User: The target is a phosphatidylethanolamine-binding protein from Actinomycetes.

Its sequence: MPLLGKLLRRFRASEARSPLSRPEYSGGAAIEVTSPAFTDGAAIPQKHAGKGVGDNVSPALQWTGVPADAKQLVLIMDDLDVPMPKPLMHTIAVLEPDLGGLAEGELKPGTAGVRLVKAFGDTYVGPRPIPGHGPHHYRFSVFALDHRIGDDVADHNALLSAMTGHVVARGALTGTYER

The starting minibinder, 63 residues long: GIEELERVFAEILRKGKPRHVRRAKRIAGEWWVKSEFEGSPEIRRELYRKYLKALREVLREVN

Modelled complex:
Amino acid sequence: MPLLGKLLRRFRASEARSPLSRPEYSGGAAIEVTSPAFTDGAAIPQKHAGKGVGDNVSPALQWTGVPADAKQLVLIMDDLDVPMPKPLMHTIAVLEPDLGGLAEGELKPGTAGVRLVKAFGDTYVGPRPIPGHGPHHYRFSVFALDHRIGDDVADHNALLSAMTGHVVARGALTGTYER
Amino acid sequence: GIEELERVFAEILRKGKPRHVRRAKRIAGEWWVKSEFEGSPEIRRELYRKYLKALREVLREVN
């Protein structure tokens, strides 16, 4: 019986409390993010759920609208509904700006043009919401920056600092997962 | 398992003032997040004990 999830059902992160909601990360232009695995607002297939629930395989992602002069892309996957005050950043990747997407399973160490930065995970960490808590929204955001992110950027705090004032476009695809 | 933690949490929700309820929710949520991705059974047991103790401290303030 998933009693804890039911008891916490109304306790969910507030997107407004995310650092990513601050004006300095809004950018001036929109990026469209899509996946062949799910449409915006729809359920994420089980294979993309985290280890022990699914196979922890990242979904294929595609995006358009990156400004031609972008110097870097950053992909952030977060859980908007975790039972915490603010969303949980599962995964952060610094991407080469000429990438138009990632194939299924490519959000991992060793993929060309992809560098993982430590967040909650150091690789793709798929959905594993509390059973009985209701649907969680998992957001895959792509940010275009007007400068490059150095190799000395080792975690999410350093990443956010490096992004401040440099976001020129962003967009996201959000899917759901429930147990 | 987690039945004792759930029982203590539920009692705080039933009897506690808003400040107790807020503390209990943060404790339970943090426990879940840290425990779900921990592969070591030893560390999972330590996390359970730590967070159950924290919830029991909140319940003592409620009573």

What is the site like?

Advisor: It is mostly hydrophobic. Near the target's N-terminus lie helical Leu3, Leu4, Leu7 and Leu8, followed by Phe11. A second patch, largely loops, includes Met84, Phe120 and Ile130, with charged Arg128 and Arg179 alongside. The binder's first helix meets the leucines, and its second spans both patches. All structures and effects come from a model that predicts and scores the interface, with nothing measured in a lab.

User: What does Val33Gly, in the binder's second helix, do?

Advisor: Computed binding goes down sharply. Val33 rests against the target's Met84 and Phe120, whereas the mutant cannot be placed reliably. Glycine probably removes useful packing and loosens the helix too. The starting sequence remains the working design.

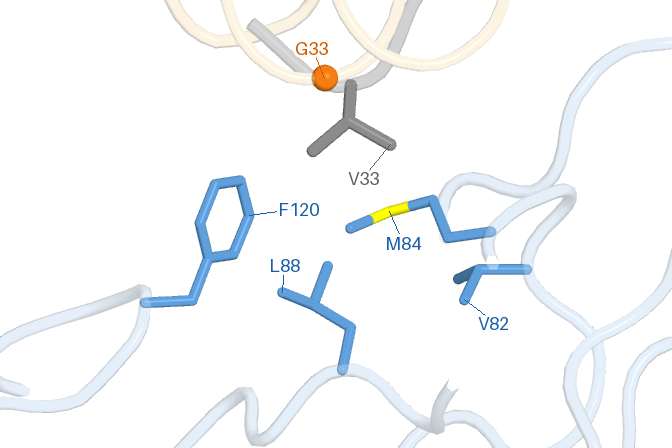
Val33Gly, with the old side chain in gray, the new residue in orange, and target Val82, Met84, Leu88 and Phe120 in blue. In every panel, a dashed line is a polar contact in that particular model; the text counts only contacts that most of the models share.

User: And Arg26Met, earlier in that helix?

Advisor: The predicted effect is positive. Arg26 sits near the target's Arg17, a like charge, while methionine lies against target Phe11 and Pro85. Relief of repulsion and new hydrophobic contact may both help. This becomes the working design.

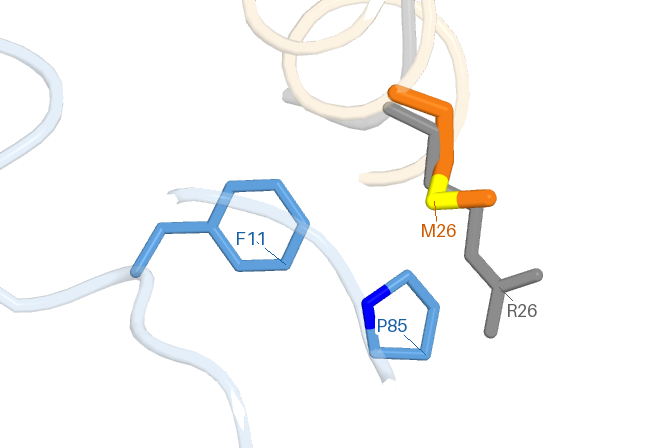
Arg26Met beside target Phe11 and Pro85.

User: How does Val33Leu fare?

Advisor: It is predicted to be neutral. Leucine keeps the target's Met84 and Phe120 and also reaches Leu88. Next door, binder Trp32 gains target Val82 and Pro83 but loses Pro131. The rearranged packing brings no clear advantage, so valine stays.

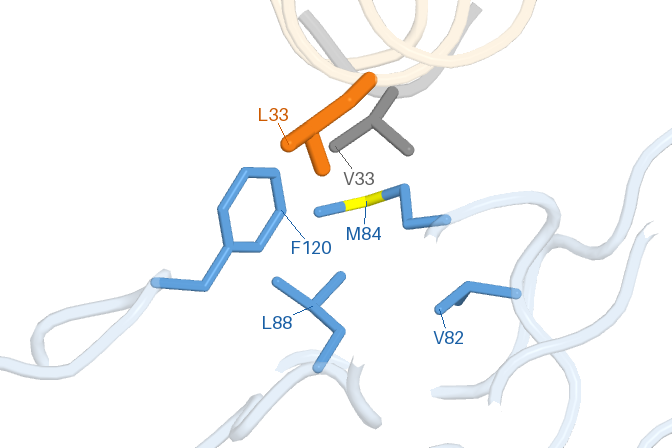
Val33Leu among target Val82, Met84, Leu88 and Phe120.

User: What about Trp32His/Val33Leu/Glu36Asp?

Advisor: This mutant is far inferior by the score and is dropped. In the working design, Trp32 meets target Ile130 and Pro131, Val33 meets Met84 and Phe120, and Glu36 forms salt bridges with Arg128 and Arg179. The mutant has no dependable pose to compare. Since Val33Leu alone is neutral, suspicion falls on the other two mutations or the combination.

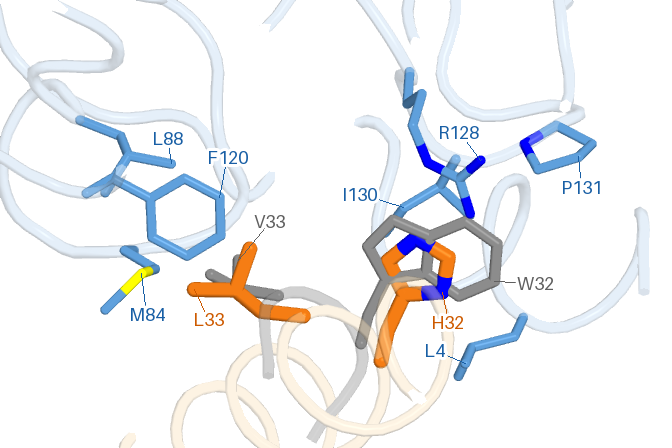
Trp32His and Val33Leu, with target residues including Met84, Phe120, Ile130 and Pro131.

User: What happens with Glu6Leu/Glu36Tyr/Phe37Asn?

Advisor: It underperforms in silico and is not kept. In the first helix, Leu6 retains target Leu4 but loses Leu3 and glutamate's hydrogen bond to the Leu4 backbone. Tyr36 trades both salt bridges for contact with target Phe120 and a hydrogen bond to the Gly126 backbone. Asn37 keeps Phe120 but gives up Val125 and Arg128. Any of these losses could matter.

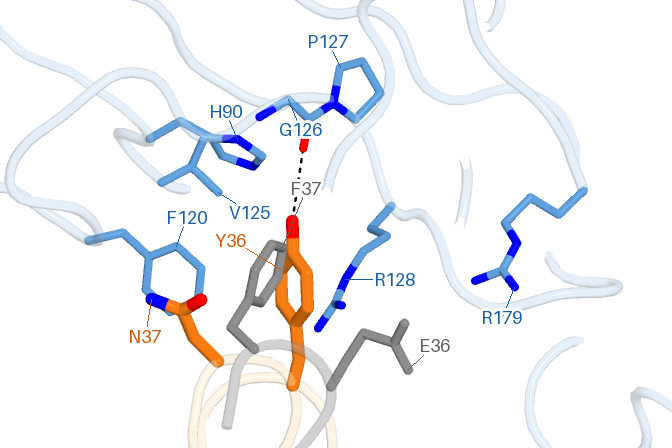
Glu36Tyr and Phe37Asn near target Phe120, Val125, Gly126, Arg128 and Arg179.

User: And Arg22Tyr/Met26Val/Trp31Phe, all in the second helix?

Advisor: Computed binding goes up, and all three enter the working design. Arg22 has no lasting contact, whereas tyrosine grazes the target's Phe11, Arg17 and Pro85. Val26 keeps Phe11 but loses Pro85, and Phe31 covers target Leu4 as tryptophan does. Removing another positive charge near Arg17 may help, but no single mutation can be credited.

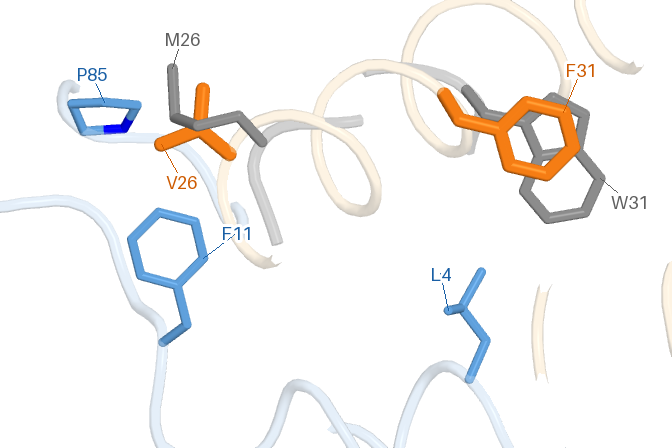
Met26Val and Trp31Phe with target Leu4, Phe11 and Pro85.

User: What does Phe9Glu/Glu36Asp/Phe37Val do?

Advisor: It is predicted to be strongly deleterious and is discarded. Binder Phe9 spans target Leu4, Leu7 and Leu8, while glutamate touches only Leu7. Asp36 pairs with Arg128 but not Arg179, and Val37 retains only Phe120. Binder Ala10 gains contact with Leu7, but this seems little compensation for removing two aromatic rings and putting a charge beside leucines.

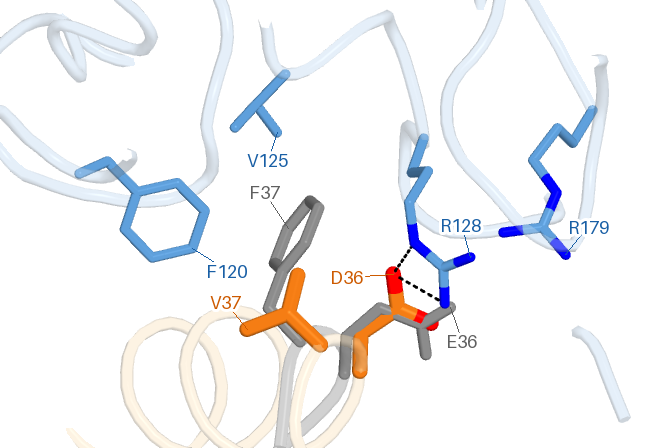
Phe37Val and Glu36Asp facing target Phe120, Val125, Arg128 and Arg179.

User: How about Val58Ile, in the third helix?

Advisor: Computed binding is essentially unchanged. Neither side chain makes steady contact with the target, which fits a conservative swap away from the interface. Val58 stays.

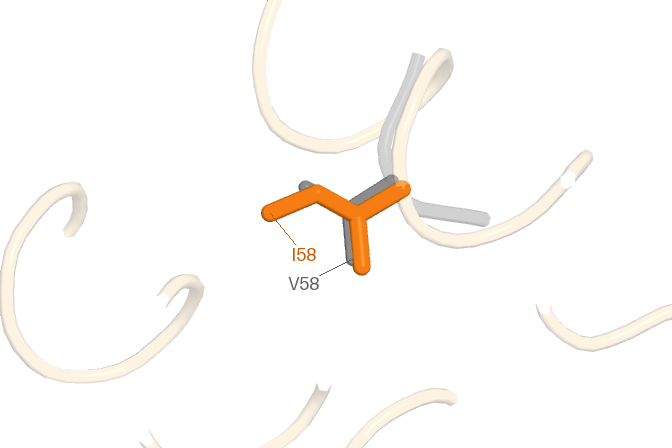
Val58Ile, with no target residue near enough to draw.

User: And Phe31Val?

Advisor: The predicted effect is strongly negative, so Phe31 stays. Its ring leans on the target's Leu4, while valine has no stable contact. Both tryptophan and phenylalanine reach that leucine, suggesting that this position needs a large side chain to bridge the gap.

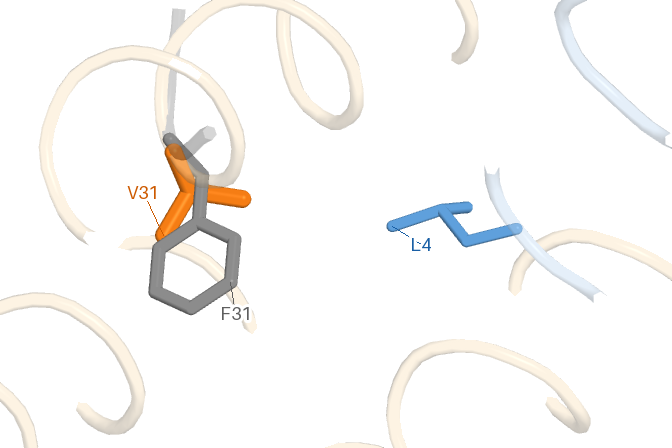
Phe31Val next to target Leu4.

User: What comes of Ala28Leu/Glu36Asp/Phe37Gln?

Advisor: It underperforms badly in silico and is set aside. Leu28 adds target Leu4 to alanine's contact with Leu8, and binder Ile2 picks up target Met1. However, binder Phe9 loses Leu4 and Leu8, and Leu13 loses Leu7, as though the added bulk pushes the first helix away. Asp36 also loses Arg179 and Gln37 keeps only Phe120, so the cause is not isolated.

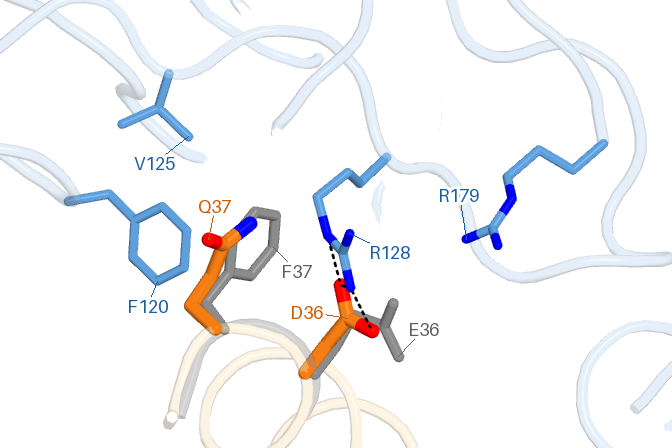
Phe37Gln and Glu36Asp alongside target Phe120, Val125, Arg128 and Arg179.

User: How does Val33Trp compare?

Advisor: It is inferior by the score, and valine remains. Tryptophan meets the same target residues, Met84 and Phe120, so the contacts alone do not explain the drop. Its bulky ring may be awkward to fit there.

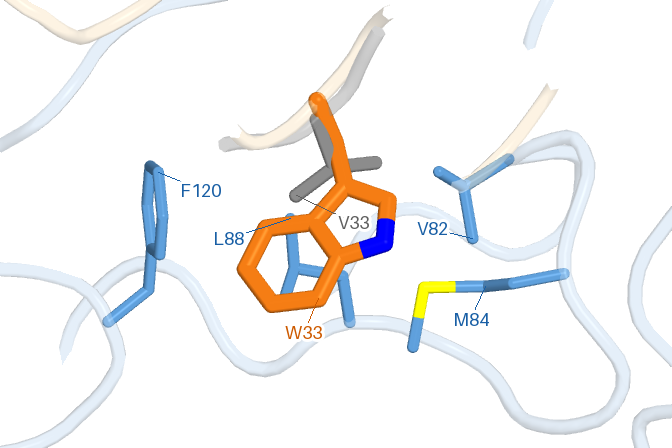
Val33Trp with target Val82, Met84, Leu88 and Phe120.

User: What about Ala10Leu, in the first helix?

Advisor: Computed binding goes down, so Ala10 is retained. Alanine only brushes the target's Leu7 and leucine settles against it, but binder Phe31 loses target Leu4. The larger residue may shift how the target's helix sits, gaining one contact at the expense of a more valuable one.

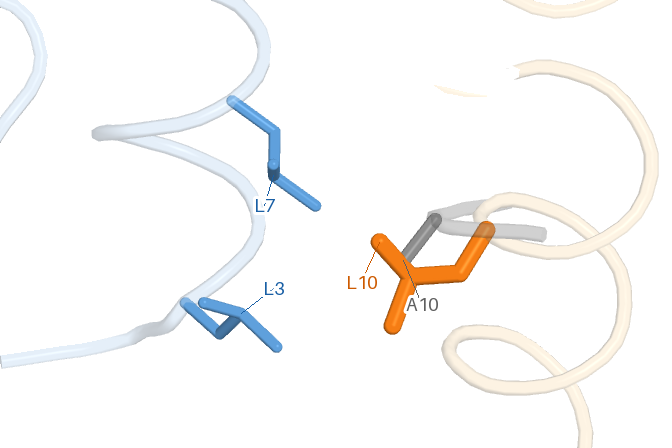
Ala10Leu beside target Leu3 and Leu7.

User: What does Val33Leu do in the current working design?

Advisor: Here it is predicted to be beneficial and is carried forward. Leucine again adds target Leu88 to Met84 and Phe120, while binder Ala10 gains Leu7 and Phe37 loses Val125. The same mutation is neutral without Arg22Tyr/Met26Val/Trp31Phe, so the value of its extra reach appears to depend on the rest of the interface.

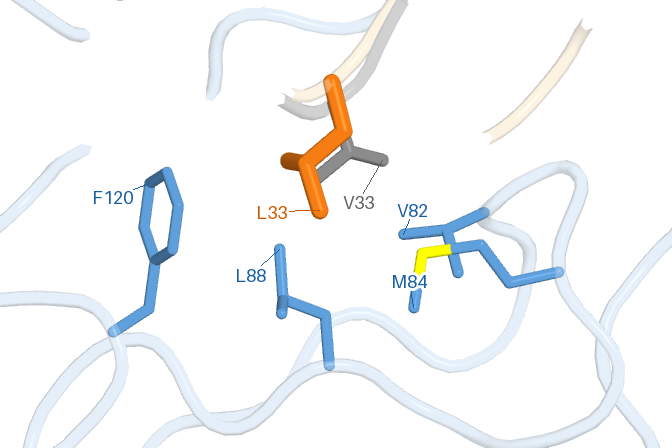
Val33Leu and the target's Val82, Met84, Leu88 and Phe120.

User: And Glu36Asp by itself?

Advisor: The predicted effect is neutral, and Glu36 stays. The shorter aspartate keeps the salt bridge and backbone hydrogen bond with target Arg128, but loses the packing against it and the bridge to Arg179. Those seem dispensable here, which suggests that the earlier mutants containing Glu36Asp suffer mainly from their other mutations.

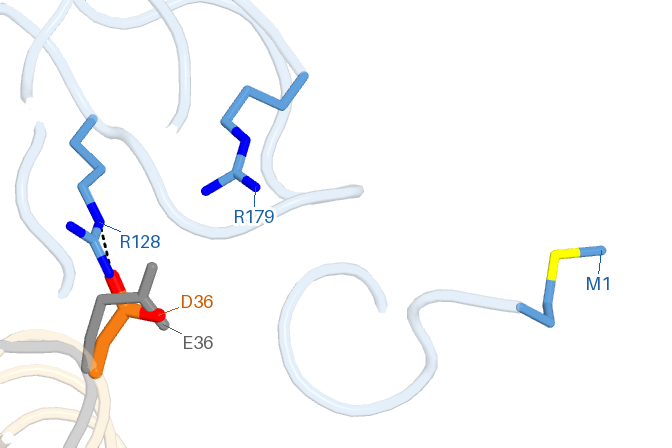
Glu36Asp with target Met1, Arg128 and Arg179.

User: How does Arg56Lys fare?

Advisor: It is about level by the score and is not adopted. This third-helix position keeps its positive charge, and neither residue engages the target consistently.

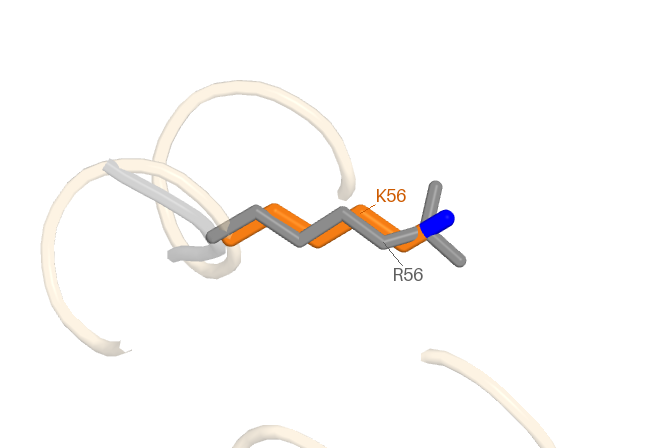
Arg56Lys, with no target residue within drawing range.

User: What about Trp32His alone?

Advisor: Computed binding goes down steeply, so Trp32 stays. Tryptophan lies across the target's Pro83, Pro129 and Ile130, while the smaller, more polar histidine keeps only Ile130. Binder Glu36 also loses its backbone hydrogen bond to Arg128. The broad ring probably helps seat this stretch of helix against the loops.

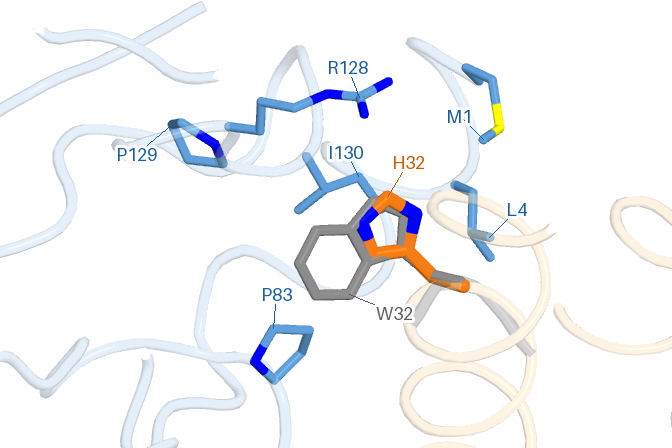
Trp32His near target Pro83, Arg128, Pro129 and Ile130.

User: And Arg19Asp/Trp32His/Val58Ile?

Advisor: This mutant underperforms in silico, leaving the working design unchanged. His32 again holds only target Ile130, losing Pro83 and Pro129. Binder positions 19 and 58 have no persistent target contact before or after. The drop is milder than with Trp32His alone, which the contacts at these positions do not explain.

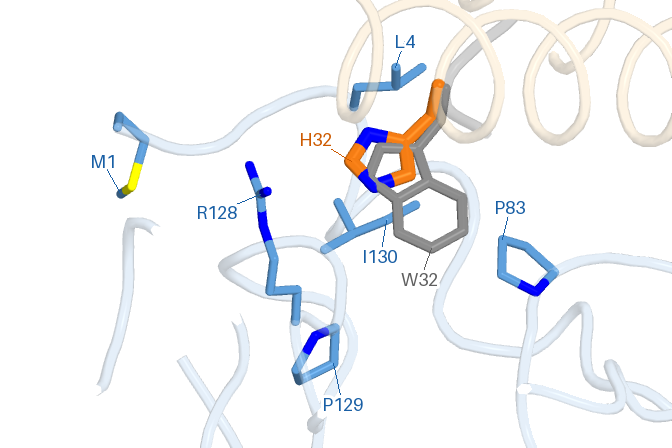
Trp32His in the triple mutant, with target residues including Pro83, Pro129 and Ile130.

User: What does Ser35Ile, in the second helix, do?

Advisor: It is predicted to be highly deleterious and is not kept. Ser35 has no regular partner on the target, yet the mutant cannot be positioned with confidence. Lost contacts cannot account for this. A bulky, branched side chain might disturb the helix or its neighbors.

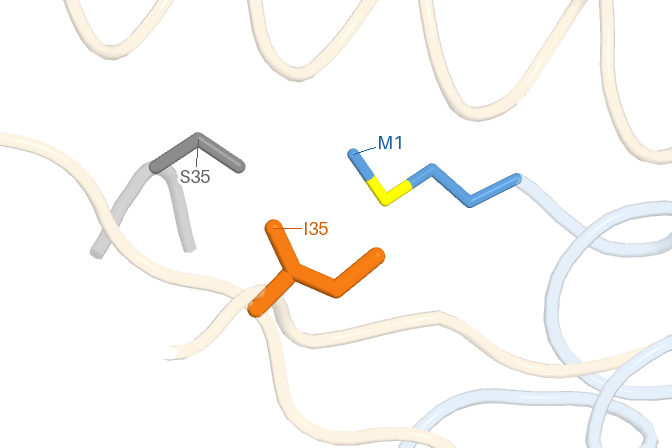
Ser35Ile overlaid on the working design's pose, with target Met1.

User: Which design is best overall, and what does this target want?

Advisor: The best carries Arg22Tyr/Arg26Val/Trp31Phe/Val33Leu relative to the start. It is far superior to the start by the score, with a confidently predicted interface.

Its sequence: GIEELERVFAEILRKGKPRHVYRAKVIAGEFWLKSEFEGSPEIRRELYRKYLKALREVLREVN

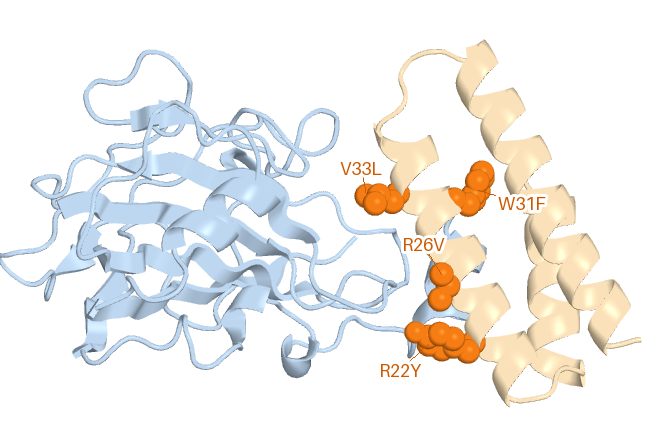
The whole final complex, with the target pale blue, the binder pale orange and side chains that differ from the start as orange spheres.

The predictions favor a binder that covers both hydrophobic patches with well-fitted side chains. Against the target's N-terminal leucines, that means a large aromatic at binder position 31, with Phe9 and Leu13 alongside and Glu6 bonding to the target's backbone. Alanine is preferred to leucine at 10, and possibly at 28. Near target Phe11 and Arg17, they favor a nonpolar residue over arginine at 26, and tyrosine is compatible at 22.

Against the loops, they favor Trp32, a medium aliphatic residue such as leucine at 33, and probably Phe37, though its replacements occur only in combinations. Either acidic residue at 36 can pair with target Arg128. They disfavor shrinking the aromatic anchors, glycine or tryptophan at 33, isoleucine at 35, and probably a charge at 9, while conservative swaps in the third helix make little difference.